# A nanobody against a Streptomyces barrel-like protein

An aspartate on a loop, beside a hydrophobic patch of strands, is the landmark of this site on an allene oxide cyclase barrel-like domain-containing protein from Streptomyces.

Target sequence: MSAATGLAALLVCSHPASASSSTTPVPEPEAVFELVARQTQISSIDVDGSSGPSQGDEIVVSGDLIFGSATVGNFGEVCTMTRTAPLDEFDLQCAGSLTLAQGQITFQGQFTVTGAGPGDINFAITGGTGSYKTARGFIHAANVSDTDTQLTVHLIR

Starting nanobody: QVQLQESGGGLVQAGGSLRLSCTTSGFDFDLSVFSWFRQAPGEEREFVGRIYPFFNGTRYADSVKGRFTISRDNAKNTFYLQMNSLKTEDTAVYYCAARGLLRNRLNWGQGTQVTVSS

Folding the sequences together gives this model.
Amino acid sequence: MSAATGLAALLVCSHPASASSSTTPVPEPEAVFELVARQTQISSIDVDGSSGPSQGDEIVVSGDLIFGSATVGNFGEVCTMTRTAPLDEFDLQCAGSLTLAQGQITFQGQFTVTGAGPGDINFAITGGTGSYKTARGFIHAANVSDTDTQLTVHLIR
Amino acid sequence: QVQLQESGGGLVQAGGSLRLSCTTSGFDFDLSVFSWFRQAPGEEREFVGRIYPFFNGTRYADSVKGRFTISRDNAKNTFYLQMNSLKTEDTAVYYCAARGLLRNRLNWGQGTQVTVSS
């Protein structure tokens, strides 16, 4: 365990904080950890061949997952444009995976992109593999630079 | 690193026209949102207009609607502000700005002066 990656240590939360001697079971506490998602590839797919956005157009993103200064995994995300509106806004339905040493965490959500960008986004955790096979919770995503998004993963098992 | 550089500013008579250019590098141009802002002396920076990569959508401030047009040339990584029917109140430093489609932070050029004389 001490030789495990820092991520593995952050993801195991088997008892409530401030453990009590109570005889009643306590739910597993939420595990919260932070990663940086660094975009390394982005593309669009134009469904109807026009230069303008259309319902069904896709944006595809991938990159690295960083903890501290170390690369600890990768992510991929596919977003489908579900609504277009004049001028400043459109909706994206996104689904993706975080790939880490102990398994994958899957996520999805919809958000609106406006003139100011997407803002902060919350994604639902939809499941996972390996150590994350019962995963639920949410991921908060905040843009912090041209390539980096701060992820705060609220993991419930 | 992203970069933006404005050009095409200068002195023009009221009623005249001028075209500003913004040359960009380090962006995925086809997936970027491009904007123009302006700032007159002693004033806050004011939104002028914006063009989106999808839908060919544009938005303009009410003060310039019908007189100014934003366009882009993907082959040159350049977007433009065509300014027609210029008025003395259009005198300002004009800034281009850009962000990636899914990013929040605007990146700014250094500005170009437009002066409209009566």

All structures and binding effects here are computed rather than measured, and may be mistaken. Numbering is sequential along each chain, with no antibody scheme. Each variant makes its swaps in the working design, the best nanobody so far.

## The target's Asp88 and the loop around Gly115

What does Y52L+L101Y do? It is predicted to impair binding. Originally, binder Tyr52 in CDR2 rests against target Asp88, and binder Leu101 in CDR3 covers target Ile59 and Phe90. The variant cannot be placed reliably, and neither swap can be blamed alone.

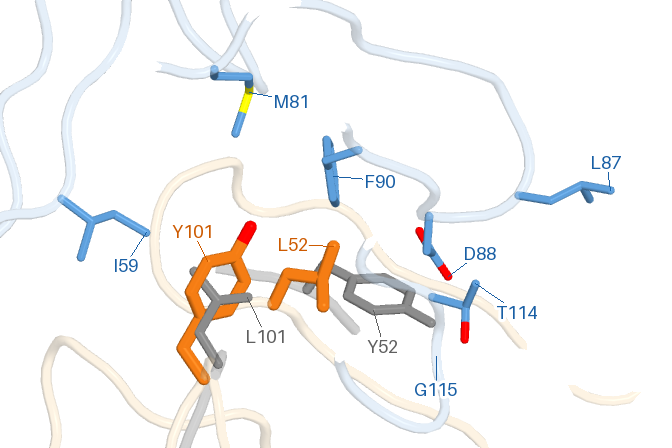
Y52L+L101Y near target Ile59, Asp88 and Phe90, with old side chains gray, new ones orange and target residues blue. The close-ups each come from a single predicted structure, whose polar contacts are dashed; the text counts only contacts that most of the models share.

How does R59N in CDR2 fare? Predicted binding is essentially unchanged, and the swap is not kept. Binder Arg59 forms a salt bridge with target Asp88, whereas asparagine only grazes target Leu87 and Asp88. That bridge apparently adds little overall.

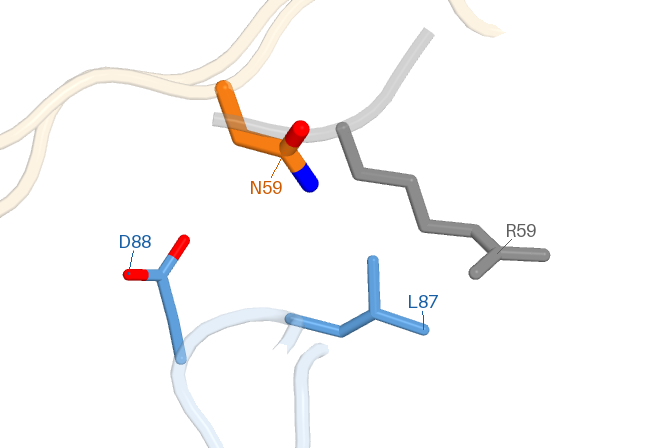
R59N beside target Leu87 and Asp88.

What follows from N104L in CDR3? This swap is expected to impair binding. Binder Asn104 hydrogen-bonds to the backbone of target Gly119 and, through its own backbone, to target Asn143. The variant has no dependable pose, but leucine's lack of a polar group is a plausible cause.

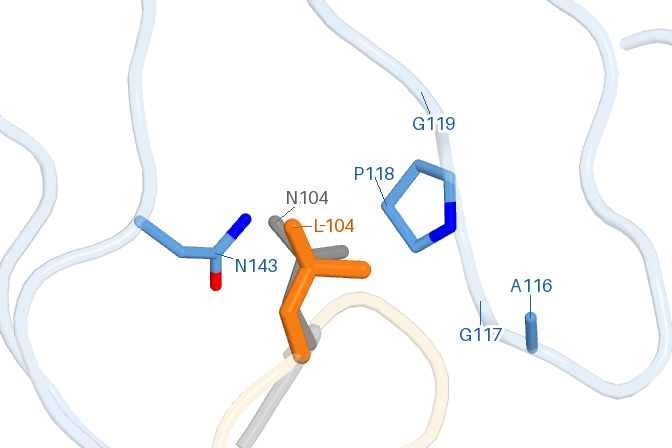
N104L near target Gly119 and Asn143.

And R59Y? It is predicted to improve binding and joins the working design. Binder Tyr59 gives up the salt bridge but still lies against target Asp88. A rigid ring may fit there better than flexible arginine or short asparagine.

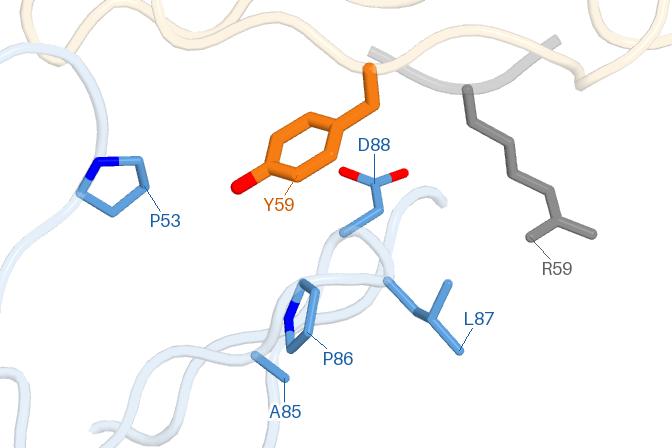
R59Y with target Pro53, Leu87 and Asp88.

What happens with Y59S+R99K? The pair is predicted to impair binding severely. Binder Ser59 loses steady contact with the target. In CDR3, Arg99 hydrogen-bonds to the backbone of target Thr114 and Gly115, while lysine merely brushes that loop. The salt bridge from binder Arg50 to target Asp88 also disappears. Either swap could be responsible.

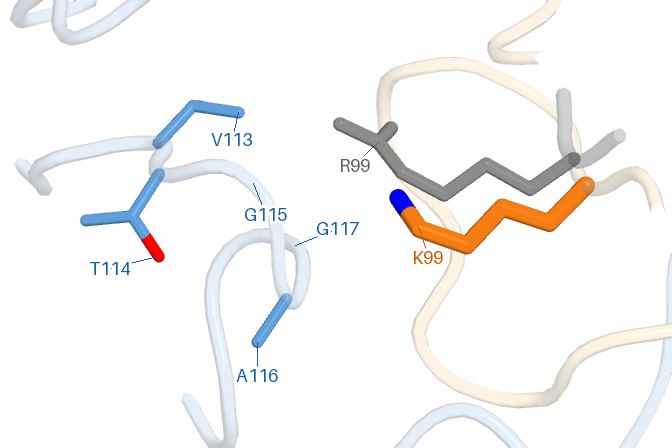
R99K beside target Thr114, Gly115 and Ala116.

How does Y59D compare with the working design? It is expected to impair binding greatly. Aspartate makes no lasting target contact, and binder Tyr52 loses the hydrogen bond it now has with target Asp88. Repulsion between the acids probably compounds the loss of the ring.

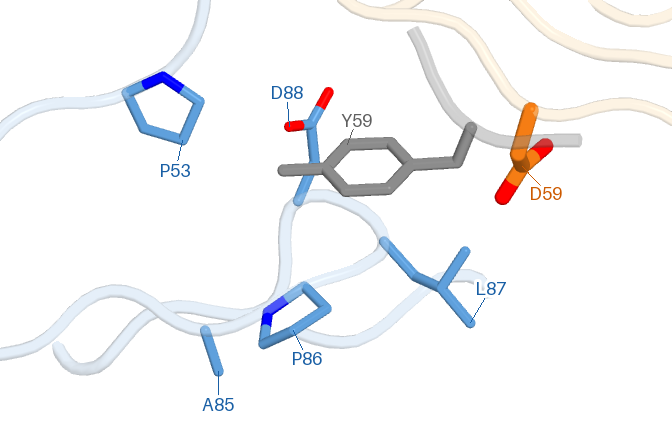
Y59D near target Leu87 and Asp88.

## The loops around target Asp46 and Asp146

What is the effect of F55R+R103W? Together they are predicted to impair binding sharply. In CDR2, Arg55 turns phenylalanine's packing against target Asp46 into a salt bridge. In CDR3, however, Arg103 hydrogen-bonds to target Asn143 and Thr149 and to the backbone of Ser145, Asp146 and Asp148. Tryptophan lies against that loop without those bonds, which may outweigh the new bridge.

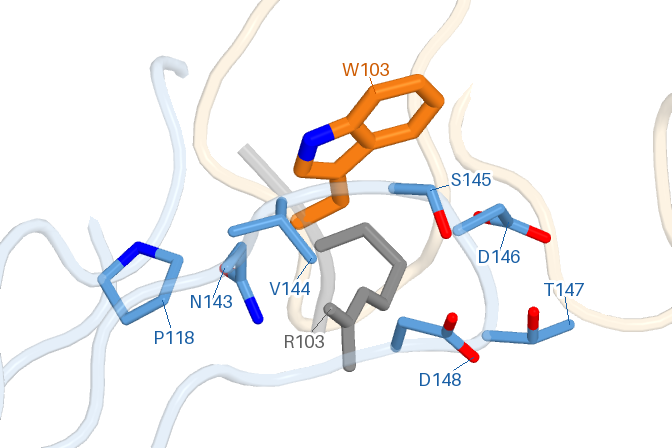
R103W beside target Asn143, Ser145 and Asp146.

What about R103H alone? A large impairment of binding is predicted. Histidine still bonds to the backbone of target Ser145 and Asp146, but loses the bonds to Asn143, Asp148 and Thr149. Binder Asn104 also lets go of target Asn143. Arginine's reach and spread of hydrogen-bond donors seem important here.

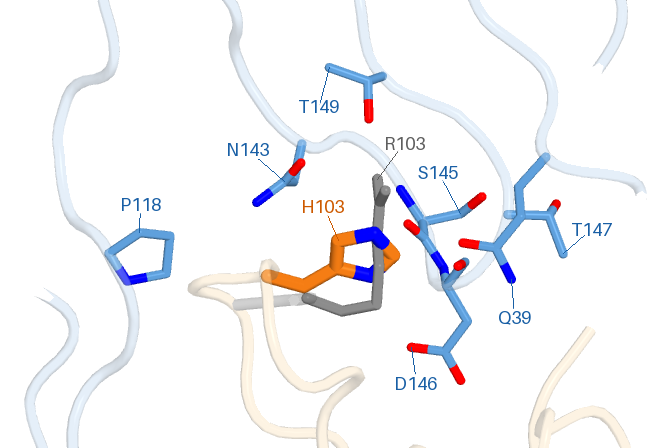
R103H with target Asn143, Ser145, Asp146 and Thr149.

Where does F54A+F55H leave the design? Predicted binding stays about level, so neither swap is kept. Binder Phe54 covers a target patch including Ser44, Pro53, Ile59 and Met81, which alanine largely vacates. Binder His55 adds hydrogen bonds that phenylalanine lacks, including to target Asp46 and the Ser50 backbone. Gain and loss may cancel, or the Phe54 ring may matter little.

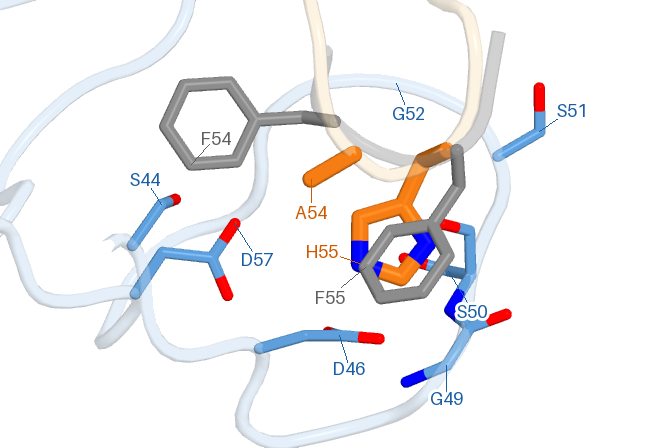
F54A+F55H near target Ser44, Asp46, Ser50 and Gly52.

What does Y52W+F54R bring? It is predicted to improve binding, and both swaps are carried forward. Binder Trp52 keeps tyrosine's hydrogen bond to target Asp88 and extends onto Phe90 and Thr114. Binder Arg54 trades hydrophobic packing for hydrogen bonds to target Ser44 and a salt bridge with Asp46. The broader ring, the complementary charge or both could account for the gain.

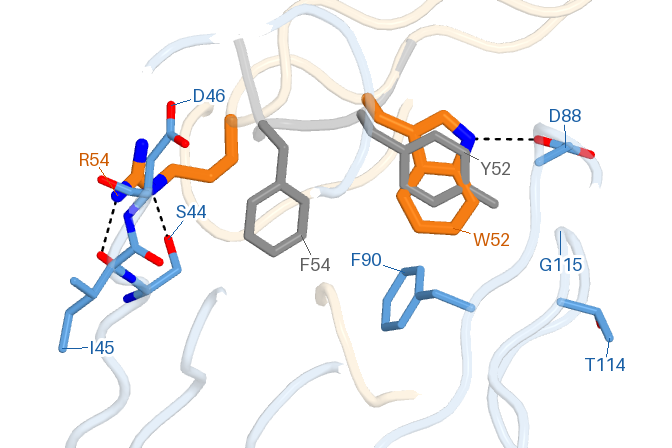
Y52W+F54R with target Ser44, Asp46, Asp88, Phe90 and Thr114.

## CDR3 against the loops and strands

How does N104S turn out? Serine is expected to impair binding. It keeps contact with target Asn143, but bonds to the backbone of target Pro118 instead of Gly119. Binder Leu102 also loses a backbone hydrogen bond to target Asn143. Polarity alone appears insufficient at this position.

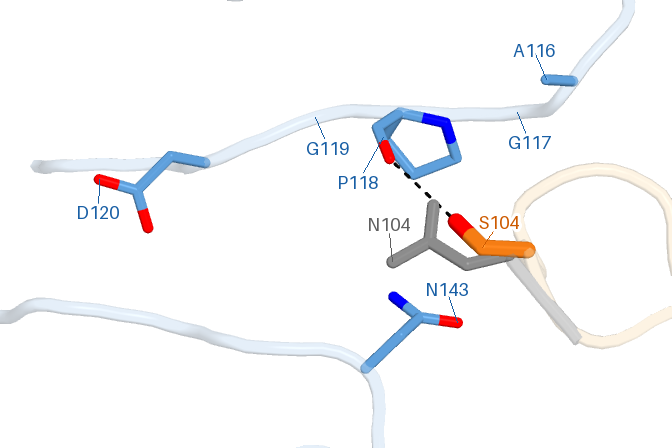
N104S beside target Pro118, Gly119 and Asn143.

What comes of R99Y? The swap is predicted to impair binding heavily. No trustworthy pose emerges, so the new contacts are unknown. Tyrosine probably cannot reproduce arginine's hydrogen bonds to the backbone of target Thr114 and Gly115.

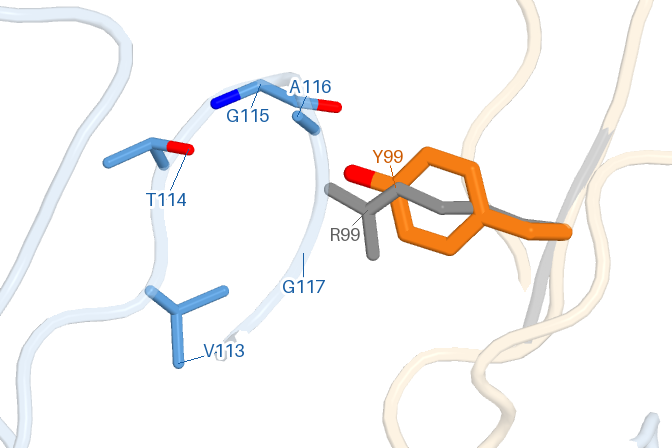
R99Y laid onto the earlier design's pose, near target Thr114, Gly115 and Ala116.

And D30Y+L102N? This variant is expected to impair binding substantially, and its placement is uncertain. Binder Asp30 in CDR1 only skims target Ser44, whereas binder Leu102 sits against target Ile59 and Leu92. A polar amide would suit that greasy surface poorly, though the added tyrosine may contribute too.

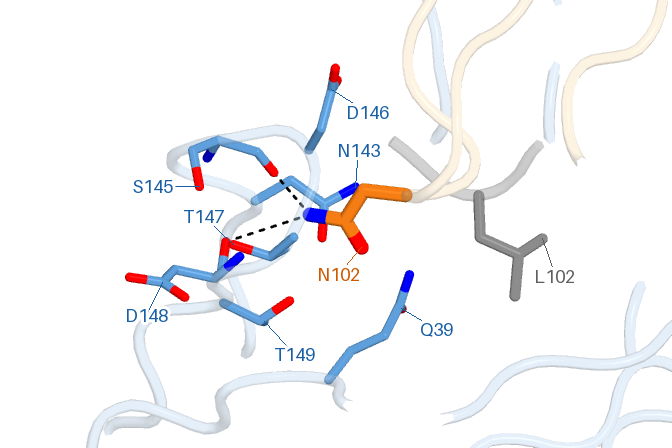
L102N with target Gln39, Asn143, Asp146 and Thr149.

What is the result of L101I+N104Q? Binding is predicted to be strongly impaired. Binder Ile101 keeps leucine's contact with target Ile59 and also meets Phe90. Binder Gln104, like serine, shifts its hydrogen bond from target Gly119 to Pro118, and binder Leu102 again loses its bond to target Asn143. Asparagine's length may matter, but these modest changes do not explain so large a drop.

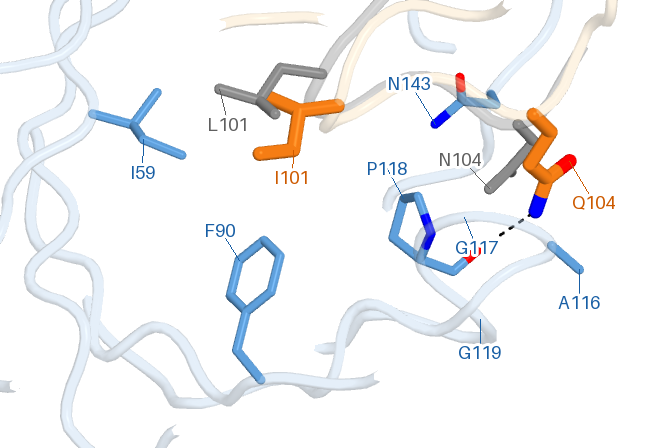
L101I+N104Q near target Ile59, Phe90, Pro118 and Gly119.

## Around target Ser44 and Asn143

How does L31V+G57V perform? The pair is predicted to improve binding and enters the working design. Binder Val31 in CDR1 touches target Ile42 and Ser43, just as leucine does. Binder position 57 in CDR2 goes from grazing target Gly52 to grazing Pro53 and Leu87. The contacts offer no clear reason for the gain.

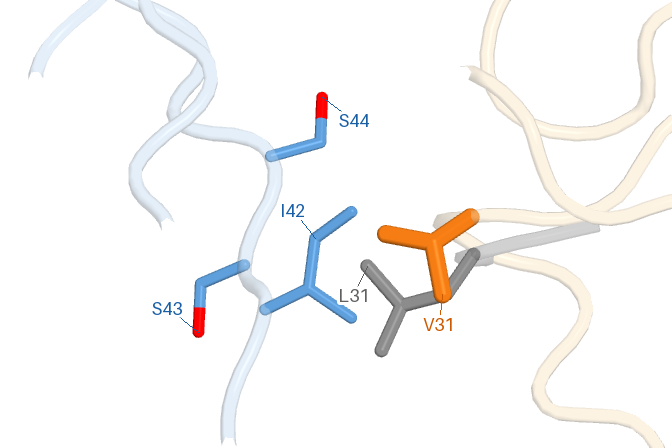
L31V beside target Ile42, Ser43 and Ser44.

What does R54L change? Leucine is predicted to impair binding. It still rests on target Ser44, but loses arginine's hydrogen bond there and the salt bridge with target Asp46. Farther away, binder Arg105 loses its bridge to target Asp146. Polar contacts seem to serve position 54 better than packing alone.

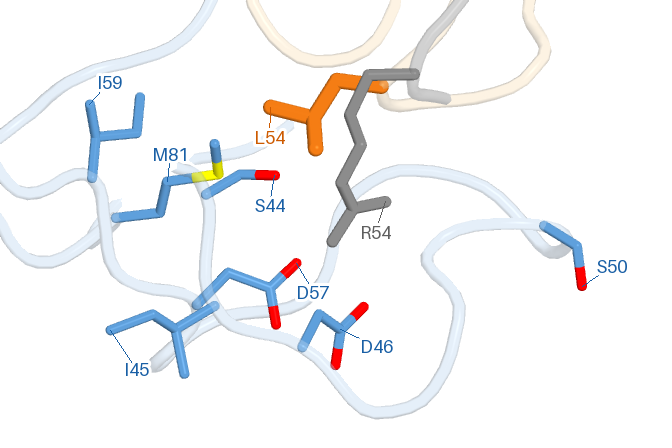
R54L near target Ser44, Asp46 and Ile59.

What about R103G+N104D? These swaps are expected to impair binding severely, and no reliable complex is modelled. Glycine removes the side chain that bonds along the target's Asn143 to Thr149 stretch. Aspartate lacks the amide donor that likely engages target Gly119. Their separate shares are unknown.

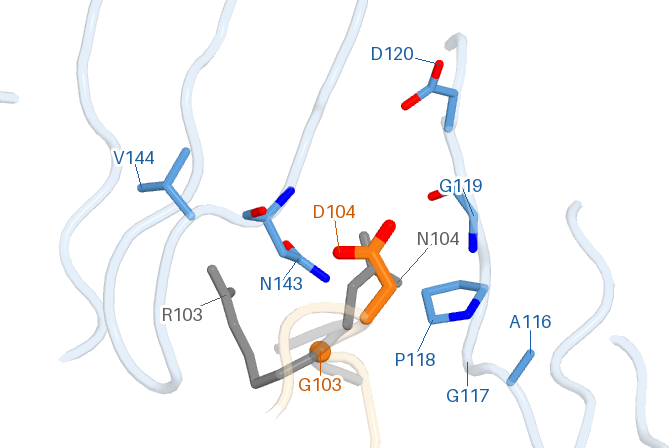
R103G+N104D with target Gly119, Asp120 and Asn143.

## The whole interface

The best design carries L31V+Y52W+F54R+G57V+R59Y. It is predicted to bind far better than the start, with a confidently modelled interface.

Its sequence: QVQLQESGGGLVQAGGSLRLSCTTSGFDFDVSVFSWFRQAPGEEREFVGRIWPRFNVTYYADSVKGRFTISRDNAKNTFYLQMNSLKTEDTAVYYCAARGLLRNRLNWGQGTQVTVSS

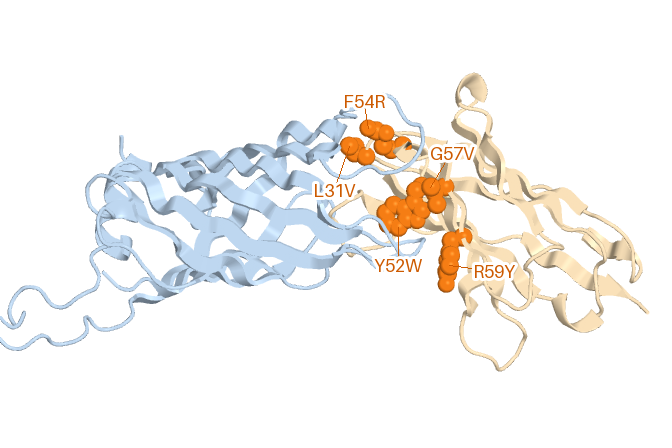
The final complex, with the target pale blue, the binder pale orange and side chains that differ from the start as orange spheres.

In CDR3, the predictions favor side chains that hydrogen-bond to the target's loop backbones: Arg99 for target Thr114 and Gly115, Arg103 for the loop around target Asp146, and Asn104 for target Gly119. Binder Leu101 and Leu102 cover the hydrophobic patch around target Ile59, although neither is tested alone.

In CDR2, they favor Tyr59 against target Asp88 and a positive Arg54 facing target Ser44 and Asp46. Binder Trp52, Val31 and Val57 are supported only as members of paired swaps. The predictions argue against an acid at binder position 59, leucine at 54, a ring in place of Arg99 or Arg103, and even a similarly polar substitute for Asn104.